# Editing a minibinder against NADH-quinone oxidoreductase subunit C

The target is an archaeal NADH-quinone oxidoreductase subunit C.

Target sequence: MSEPEAEKAKPKPKPPAKEDEKLKAELEKALGDIVEVWIPRAKRIFIKVKPGDHRKVIQWMKDNWDVQHVTTITGLDRGEAFEIVYHLYKYQGYRTYPNIKTEIPKNNPKIETIVDILPAANFYEREVHDLLGIVFENHPNLTRLILPEDWPEGVYPLRKDWLPEGVE

Starting binder sequence: SKRKEYKKKLLKHLAKQIKKNPDDEFKIHLKRIARRIIRHFGDDDDDPDVKKEFIELFKELLN

The two are predicted to dock like this:
């Protein structure tokens, strides 16, 4: 019998722990009017907020959880809106990965920067701006980072239909 | 197609930046970006063969 390429099965995700539920309760007590919180598995806390309120959540996490690290910031074209996900890391105490999600309209897509709160966000916001055309308001240097210098303006490679069939 | 040409241009540019940049942390970041872009290109076309094509192209470009 030949050995297939499944020589190492990935472990199943662990269900939420008591510590995860305590962190969720902290968020809901402090920010419950503006957040929707869920825990799909241990050490992963997902937070959905409106744009603008994302700054309140991130500032709260910095102040109360000593969150300083930005793992990444990702943008996604969901068809009817852009979604931005801030992947942070809580190092203090029970280590976990907060994921803050927010959606913005695709027409005139803009959102306030978080660089003044978490300076490590700087290059990730430039990346998202390059690839999706989202404007991060008050970013200190929102210039091209990823795309070639001669890349055409207005062409964003992570958008759906960014160069529709037949467009010249 | 023209979309495919632009996708290849972007990956060629990223590979060039990775090869010339001495900063290991920045190289790791650029490789992560390229992987994310390749995944998106495969999902955007809803075709696993497209993802494999871009993975192979990028591996070749880094050599």
């Amino acid at each position: 019998m030949s050995e297939p390429e499944a020589e190492k099965a990935k472990p199943k995700p662990k269900p939420p722990a008591k510590e995860d539920e305590k962190l969720k309760a902290e968020l809901e007590k402090a920010l419950g009017d503006i957040v929707e919180v869920w825990i799909p598995r241990a050490k992963r806390i997902f937070i959905k907020v409106k744009p603008g309120d994302h700054r309140k959540v991130i500032q709260w996490m910095k102040d109360n959880w000593d969150v300083q690290h930005v793992t990444t910031i990702t943008g996604l074209d969901r068809g009817e809106a852009f979604e931005i996900v801030y992947h942070l890391y809580k190092y203090q105490g029970y280590r976990t990965y907060p994921n803050i999600k927010t959606e913005i309209p695709k027409n005139n897509p803009k959102i306030e920067t978080i660089v003044d709160i978490l300076p490590a966000a700087n290059f990730y916001e430039r990346e998202v701006h390059d690839l999706l055309g989202i404007v991060f308001e008050n970013h200190p240097n929102l210039t091209r980072l990823i795309l070639p210098e001669d890349w055409p303006e207005g062409v964003y490679p992570l958008r759906k239909d960014w160069l529709p069939e037949g467009v010249e | 197609s023209k979309r495919k040409e632009y996708k290849k241009k972007l990956l060629k540019h990223l590979a060039k930046q990775i090869k010339k940049n001495p900063d290991d942390e920045f190289k790791i970041h650029l490789k992560r970006i390229a992987r994310r872009i390749i995944r998106h290109f495969g999902d955007d076309d809803d075709d696993p063969d497209v993802k494999k094509e871009f993975i192979e192209l990028f591996k070749e470009l880094l050599n």

Every structure and effect described here was predicted by computer, and none was measured.

## Round 1: Arg3Ser and Leu10Pro

In terms of predicted binding, Arg3Ser with Leu10Pro was a large step backward from the baseline, the starting design. In the binder's first helix, Arg3 had rested on target Trp162 and Leu163, and Leu10 on target Leu147, Trp151 and Pro157. The variant could not be placed reliably. Serine's short reach and proline's tendency to disrupt helices may both have contributed.

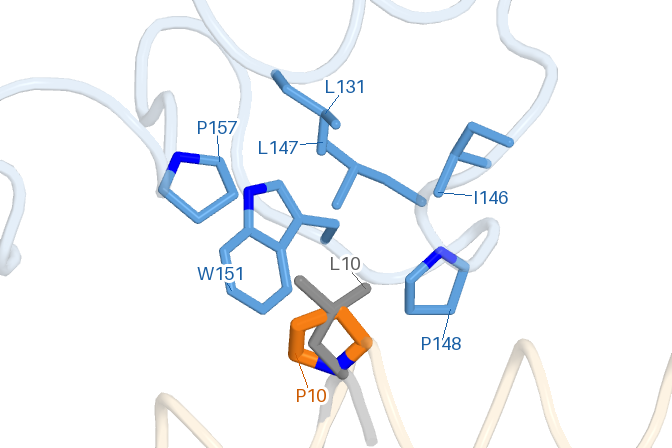
Leu10Pro near target Leu147, Trp151 and Pro157, with the old side chain gray, the new one orange and target residues blue. These views use one predicted model apiece and draw its polar contacts as dashes; only those that persist from model to model count as bonds in the text.

## Round 2: Arg3Trp and Leu10Tyr

Arg3Trp and Leu10Tyr were evaluated together, and the predicted effect was strongly unfavorable. Again no trustworthy binding arrangement emerged. Tyrosine may have been too bulky for leucine's hydrophobic site, although tryptophan could also have been responsible.

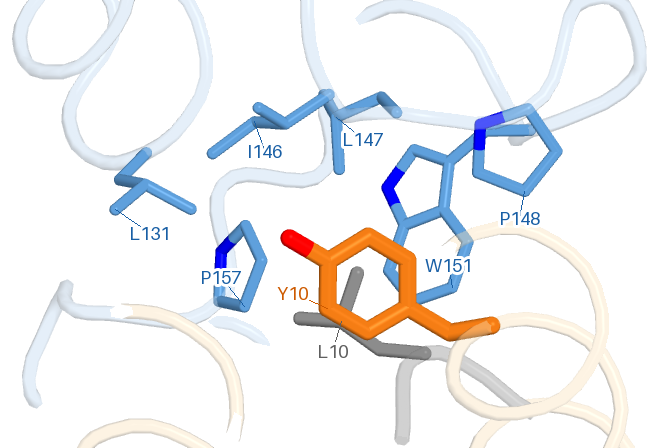
Leu10Tyr with target Leu147, Trp151 and Pro157.

## Round 3: Lys9Arg, Gln17Ile and Arg36Val

Following Lys9Arg, Gln17Ile and Arg36Val, the binder was predicted to bind about as strongly as before. Arg9 kept lysine's salt bridge to target Asp150 but lost its contact with Trp151, while position 17 stayed peripheral. In the second helix, Val36 gave up arginine's contact with target Thr74 and salt bridge to Glu127. New contacts from binder Tyr6 and Leu14 may have compensated. The edits were not kept.

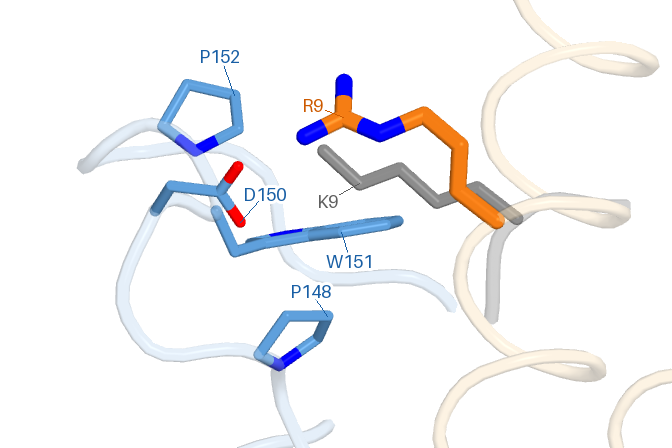
Lys9Arg beside target Asp150 and Trp151.

## Round 4: Arg3Lys and Arg36Ile

For modelled binding, Arg3Lys with Arg36Ile was neither a gain nor a loss. Lysine, also long and positively charged, preserved the contacts with target Trp162 and Leu163. Ile36 only grazed target Leu158, again suggesting that arginine's salt bridge to Glu127 was dispensable. The baseline stood.

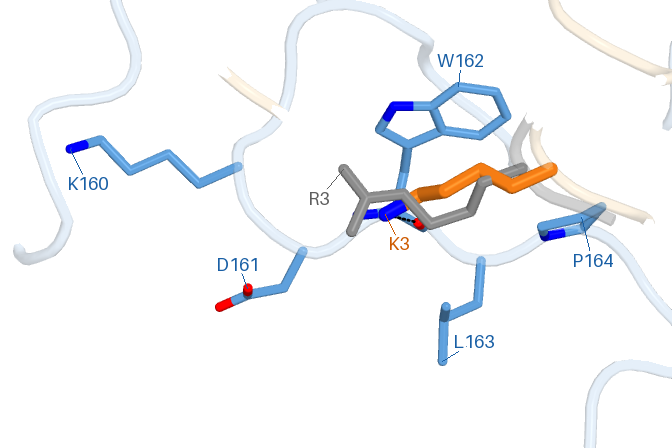
Arg3Lys near target Trp162 and Leu163.

## Round 5: Lys9Tyr and Arg36Glu

The computed verdict on Lys9Tyr with Arg36Glu was neutral. Tyr9 replaced the salt bridge to target Asp150 with a hydrogen bond and lay against Pro148, Asp150 and Trp151. Glu36 lost arginine's contacts, but binder Arg32 took over the bridge to target Glu127, perhaps cushioning the charge reversal. Neither edit was retained.

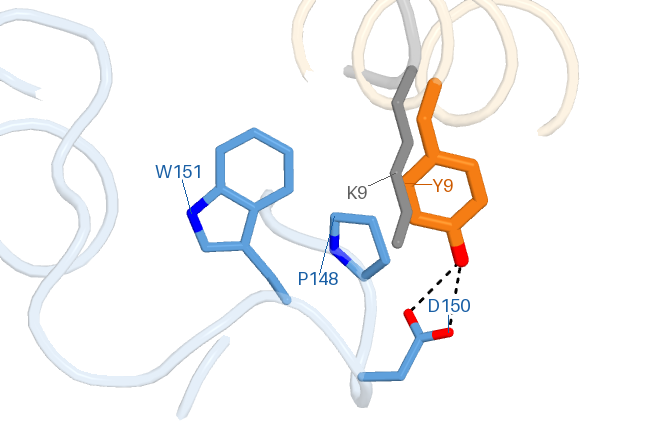
Lys9Tyr with target Pro148, Asp150 and Trp151.

## Round 6: Arg3Glu and Leu10Asp

After Arg3Glu and Leu10Asp, the binder was expected to bind far more weakly. It adopted a different pose, with Glu3 forming a salt bridge to target Arg78 and Asp10 to target Lys160. Charged carboxylates are costly to bury, so they probably suited the original hydrophobic surface poorly.

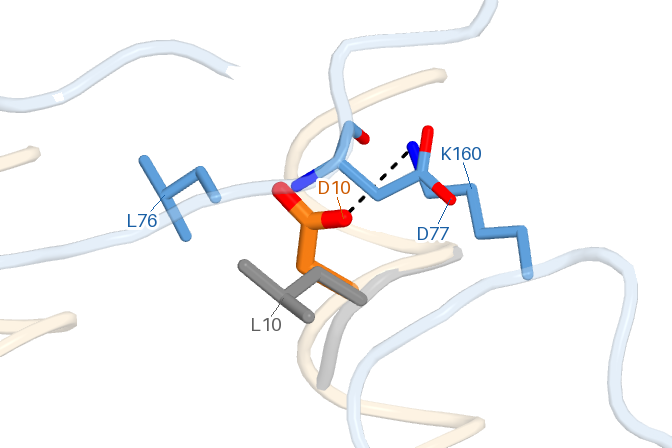
Leu10Asp near target Leu76, Asp77 and Lys160, with the old binder laid onto the new pose.

## Round 7: Tyr6Met and Ile33Thr

In terms of predicted binding, Tyr6Met with Ile33Thr was an improvement over the baseline. Met6 kept tyrosine's contacts with target Trp151, Pro152 and Trp162 and added Leu163, perhaps because a flexible chain fitted better among the rings. In the second helix, Thr33 gave up isoleucine's contact with target Ile146, but stayed against Glu127 and could now hydrogen-bond to it. Either edit could explain the gain, and both entered the new baseline.

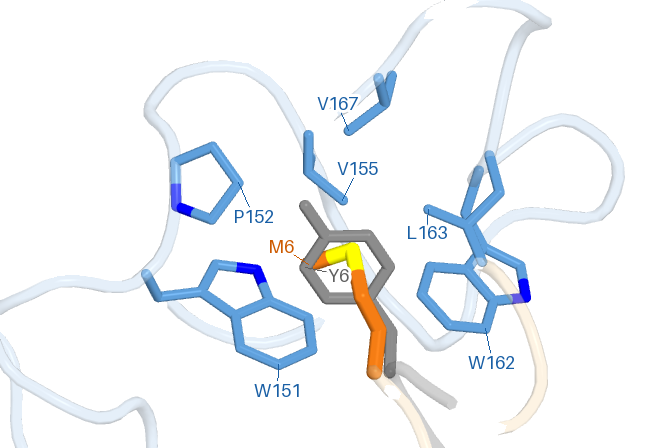
Tyr6Met among target Trp151, Pro152, Trp162 and Leu163.

## Round 8: Lys2Phe, Lys9Arg and Asp44Tyr

Taken together, Lys2Phe, Lys9Arg and Asp44Tyr had a neutral predicted effect. Phe2 and Tyr44 replaced residues with little target contact: Phe2 reached target Leu163 and Val167, while Tyr44 lay along Leu158 to Lys160 and hydrogen-bonded to the Leu158 backbone. Arg9 kept the bridge to target Asp150 and bonded to its backbone, but left Pro148. Lost backbone bonds from binder Gln17 and His40 may have offset the additions. The baseline was unchanged.

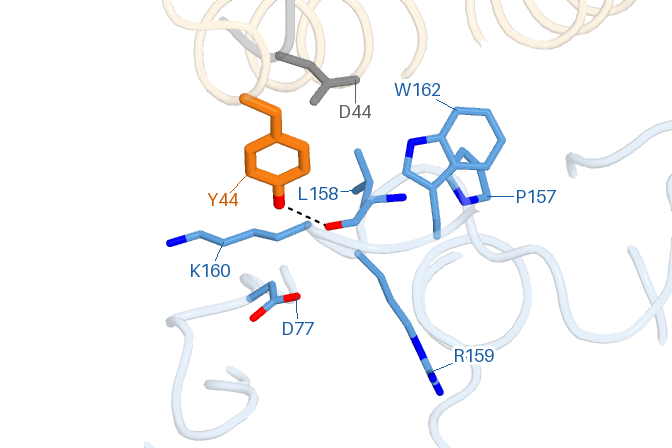
Asp44Tyr beside target Leu158, Arg159 and Lys160.

## Round 9: His13Leu and His40Met

Following His13Leu and His40Met, modelled binding was much weaker. Leu13, in the first helix, still touched target Pro148. Met40, in the second, met target Leu158 and Lys160 but lost histidine's hydrogen bond to the Pro157 backbone. Binder Gln17 also lost its backbone bond to target Leu145. Hydrophobic contact apparently could not replace these polar interactions.

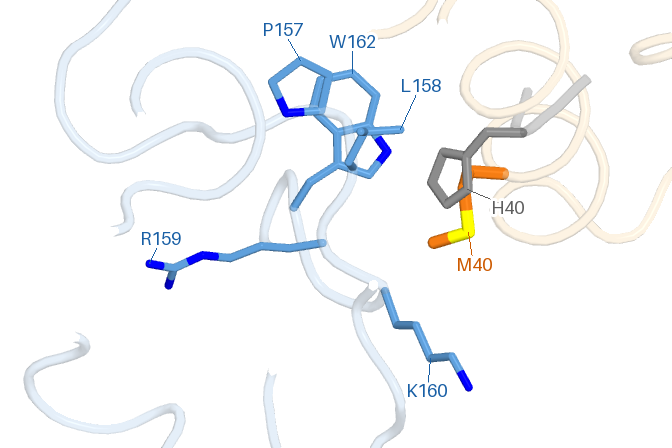
His40Met near target Pro157, Leu158 and Lys160.

## Round 10: Leu10Pro and Ile37Ala

Leu10Pro with Ile37Ala was a predicted step backward from the baseline. Pro10 touched target Ile146, Leu147 and Trp151 but no longer Pro157, and its binder neighbor Lys9 lost Pro148 and the Asp150 salt bridge. The small Ala37 lost isoleucine's contact with target Leu131. Helix distortion and reduced hydrophobic contact were plausible causes, although this time proline did not prevent docking.

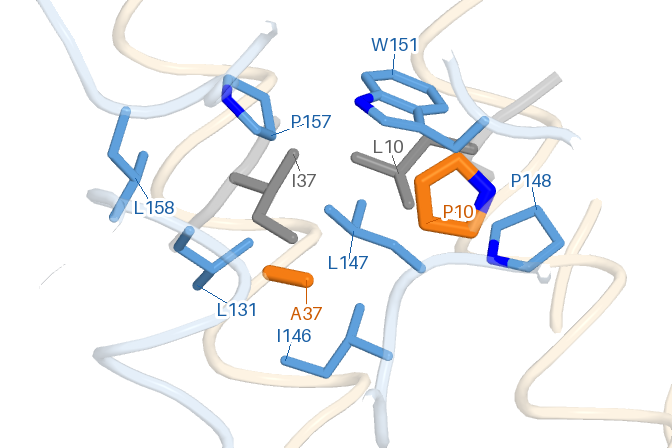
Leu10Pro and Ile37Ala with target Leu131, Leu147, Trp151 and Pro157.

## Round 11: Leu10Glu, His13Lys and Ile37Leu

The computed effect of Leu10Glu, His13Lys and Ile37Leu was strongly unfavorable. No dependable complex was obtained, so new contacts could not be read. A charge in Leu10's hydrophobic site was the likeliest problem, echoing round 6, though Lys13 also brought a charge to a position facing target Pro148.

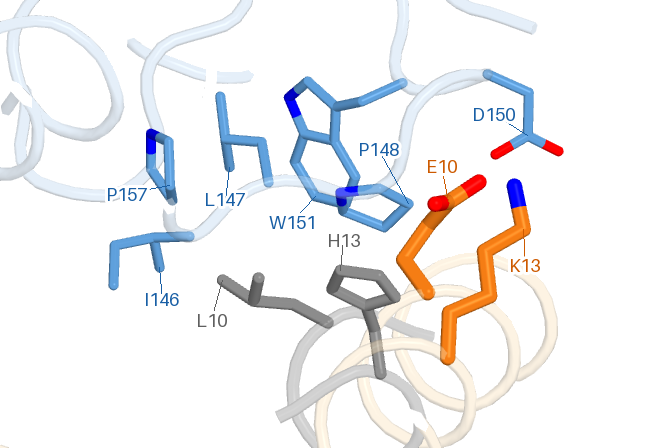
Leu10Glu and His13Lys near target Leu147, Pro148 and Trp151, with the variant laid onto the earlier design's pose.

## Round 12: Arg3Leu, Met6Lys and Phe41Leu

With Arg3Leu, Met6Lys and Phe41Leu, the binder was predicted to bind far more weakly. Leu3 touched target Leu163 but could not keep arginine's bond to its backbone. Of methionine's partners, Lys6 retained only target Trp151, while Leu41 preserved phenylalanine's contact with target Trp162. Binder Leu10 also slipped off target Leu147. The charge at position 6 may have unsettled this hydrophobic cluster.

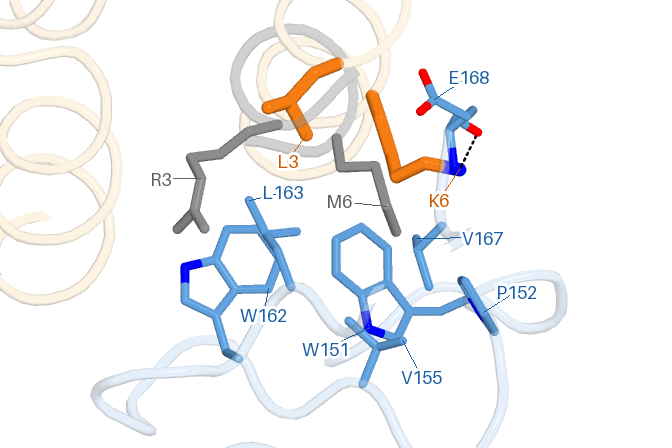
Met6Lys and Arg3Leu near target Trp151, Trp162 and Leu163.

## Round 13: Lys9Tyr, Ile37Leu and Asp44Gln

For modelled binding, Lys9Tyr, Ile37Leu and Asp44Gln together improved on the baseline. Tyr9 again traded the salt bridge to target Asp150 for a hydrogen bond, with its ring against Pro148 and Trp151. Leu37 met target Pro157 and Leu158, whereas isoleucine had met Leu131. Asp44 had only brushed target Trp162, but Gln44 hydrogen-bonded to it and to the backbone of Arg159 and Lys160. Glutamine is longer than aspartate and can donate hydrogen bonds, which probably suited this loop.

All three edits were carried forward, and none could be credited alone. Lys9Tyr and Ile37Leu had both appeared in discarded variants, showing why one combination cannot settle an edit's worth.

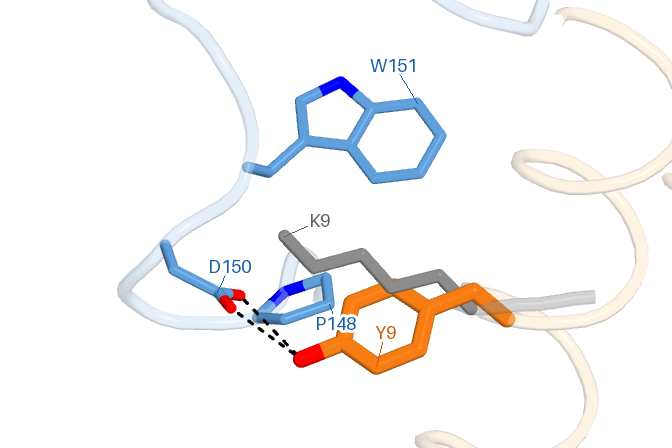
Lys9Tyr beside target Pro148, Asp150 and Trp151.

## Round 14: Met6Val and Phe41Leu

Met6Val and Phe41Leu were evaluated together, and the prediction was strongly unfavorable. The shorter Val6 kept target Trp151 and Trp162 but lost Pro152 and Pro164. Position 41 switched from target Pro157 to Trp162. Methionine's reach may have mattered, but Phe41Leu was also present in round 12 and could have contributed to both losses.

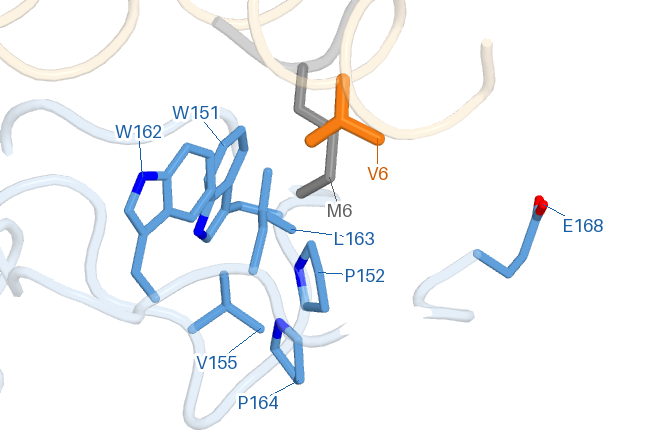
Met6Val with target Trp151, Pro152, Trp162 and Pro164.

## Round 15: Arg3Lys, Lys16Ser and Gln17Met

Following Arg3Lys, Lys16Ser and Gln17Met, expected binding was about as strong as before. Like arginine in this baseline, Lys3 rested on target Trp162 and bonded to its backbone, and it also reached Pro164. Positions 16 and 17 had little or no target contact before or after, which probably explained their tolerance. The edits were dropped.

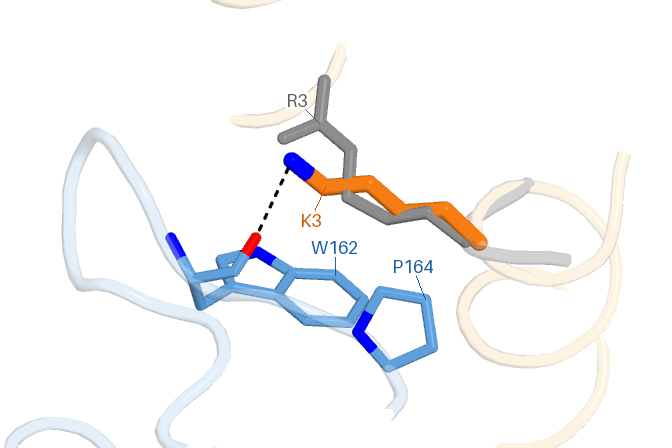
Arg3Lys with target Trp162 and Pro164.

## Round 16: His13Met and His40Ile

In predicted binding, His13Met with His40Ile fell below the baseline. Met13 kept target Pro148 but lost the bond to the Ile146 backbone. Ile40 kept target Leu158 but lost contact with Lys160 and the backbone bonds to Pro157, Leu158 and Arg159. Binder Gln44 also lost its bond to target Lys160. As in round 9, nonpolar side chains seemed unable to stand in for the histidines' hydrogen bonding.

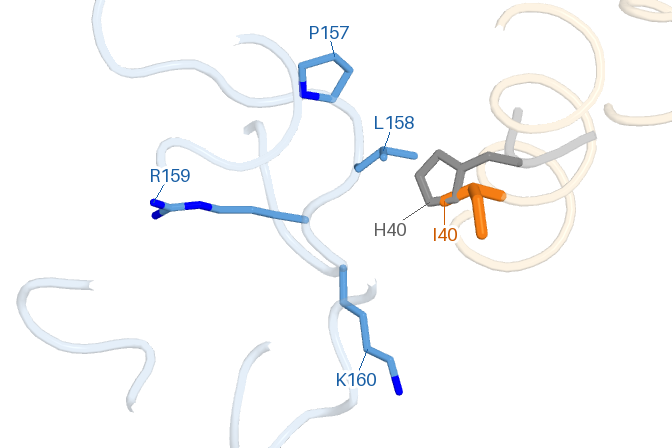
His40Ile along target Pro157, Leu158, Arg159 and Lys160.

## Round 17: Arg3Lys and Glu60Lys

The computed effect of Arg3Lys with Glu60Lys was neutral. Lys3 again preserved arginine's interactions with target Trp162 and added Pro164. Position 60, in the third helix, had no lasting target contact with either charge. The baseline remained.

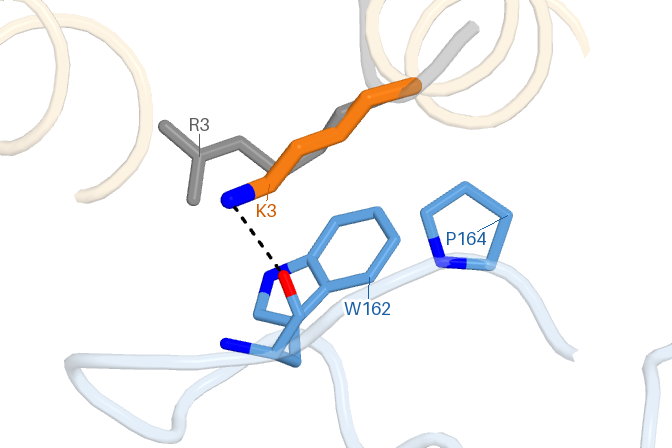
Arg3Lys near target Trp162 and Pro164.

## Round 18: Gln44Arg and Pro48Thr

After Gln44Arg and Pro48Thr, the binder was predicted to bind more weakly. Arg44 kept the bond to the target Lys160 backbone but lost those to Arg159 and Trp162, and binder Arg3 shifted from target Trp162 to Leu163. Glutamine's amide, which both donates and accepts hydrogen bonds, may have fitted better. Position 48 had no stable target contact either way, though an effect on the third helix could not be excluded.

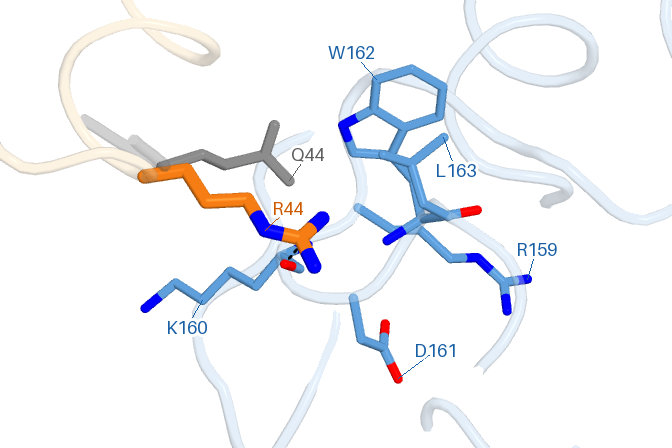
Gln44Arg beside target Arg159, Lys160 and Trp162.

## Round 19: Arg3Lys and Leu30Ile

For modelled binding, Arg3Lys with Leu30Ile was neither a gain nor a loss. Lys3 once more kept target Trp162 and reached Pro164. In the second helix, Leu30 had skimmed target Ile146, and Ile30 was similarly marginal near Phe123 and Ile146. These conservative edits were not kept.

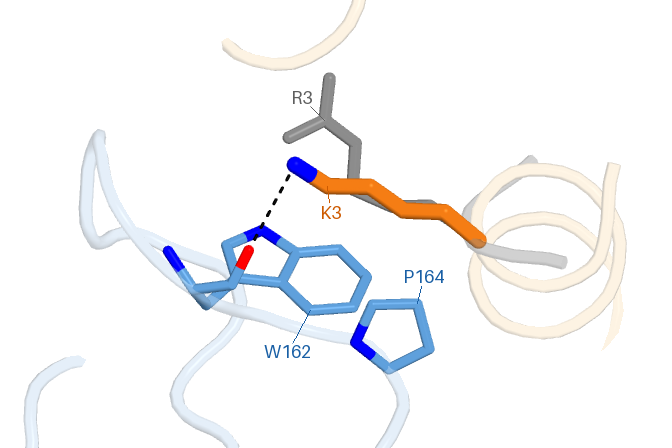
Arg3Lys alongside target Trp162 and Pro164.

## The resulting design and what the predictions favor

The best design came from round 13 and carried Tyr6Met, Lys9Tyr, Ile33Thr, Ile37Leu and Asp44Gln. It was predicted to bind far better than the starting design, with a confidently modelled interface.

Final binder sequence: SKRKEMKKYLLKHLAKQIKKNPDDEFKIHLKRTARRLIRHFGDQDDDPDVKKEFIELFKELLN

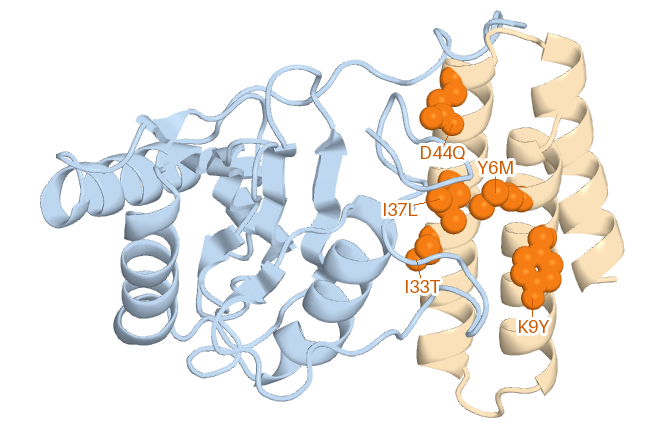
The final complex, with the target pale blue, the binder pale orange and side chains that differ from the start as orange spheres.

In the binder's first helix, the predictions favor hydrophobic side chains against the target's tryptophans and prolines: a long, flexible Met6 at Trp151, Pro152 and Trp162, and Leu10 at Leu147, Trp151 and Pro157. Position 3 suits arginine or lysine. Position 9 accepts a positive charge or tyrosine beside target Asp150, and His13 combines contact with target Pro148 with a bond to the Ile146 backbone.

In the second helix, they favor a mixture: Leu37 and Phe41 against target Pro157, a small polar Thr33 at target Glu127, and His40 and Gln44 bonding to the target backbone from Pro157 to Lys160. Binder positions 16, 17, 30, 36 and 60 appear tolerant.

Although the edits were always tested in combination, the predictions argue against proline, tyrosine or an acid at binder position 10, lysine or valine at 6 alongside leucine at 41, arginine at 44, and replacing both His13 and His40 with nonpolar residues.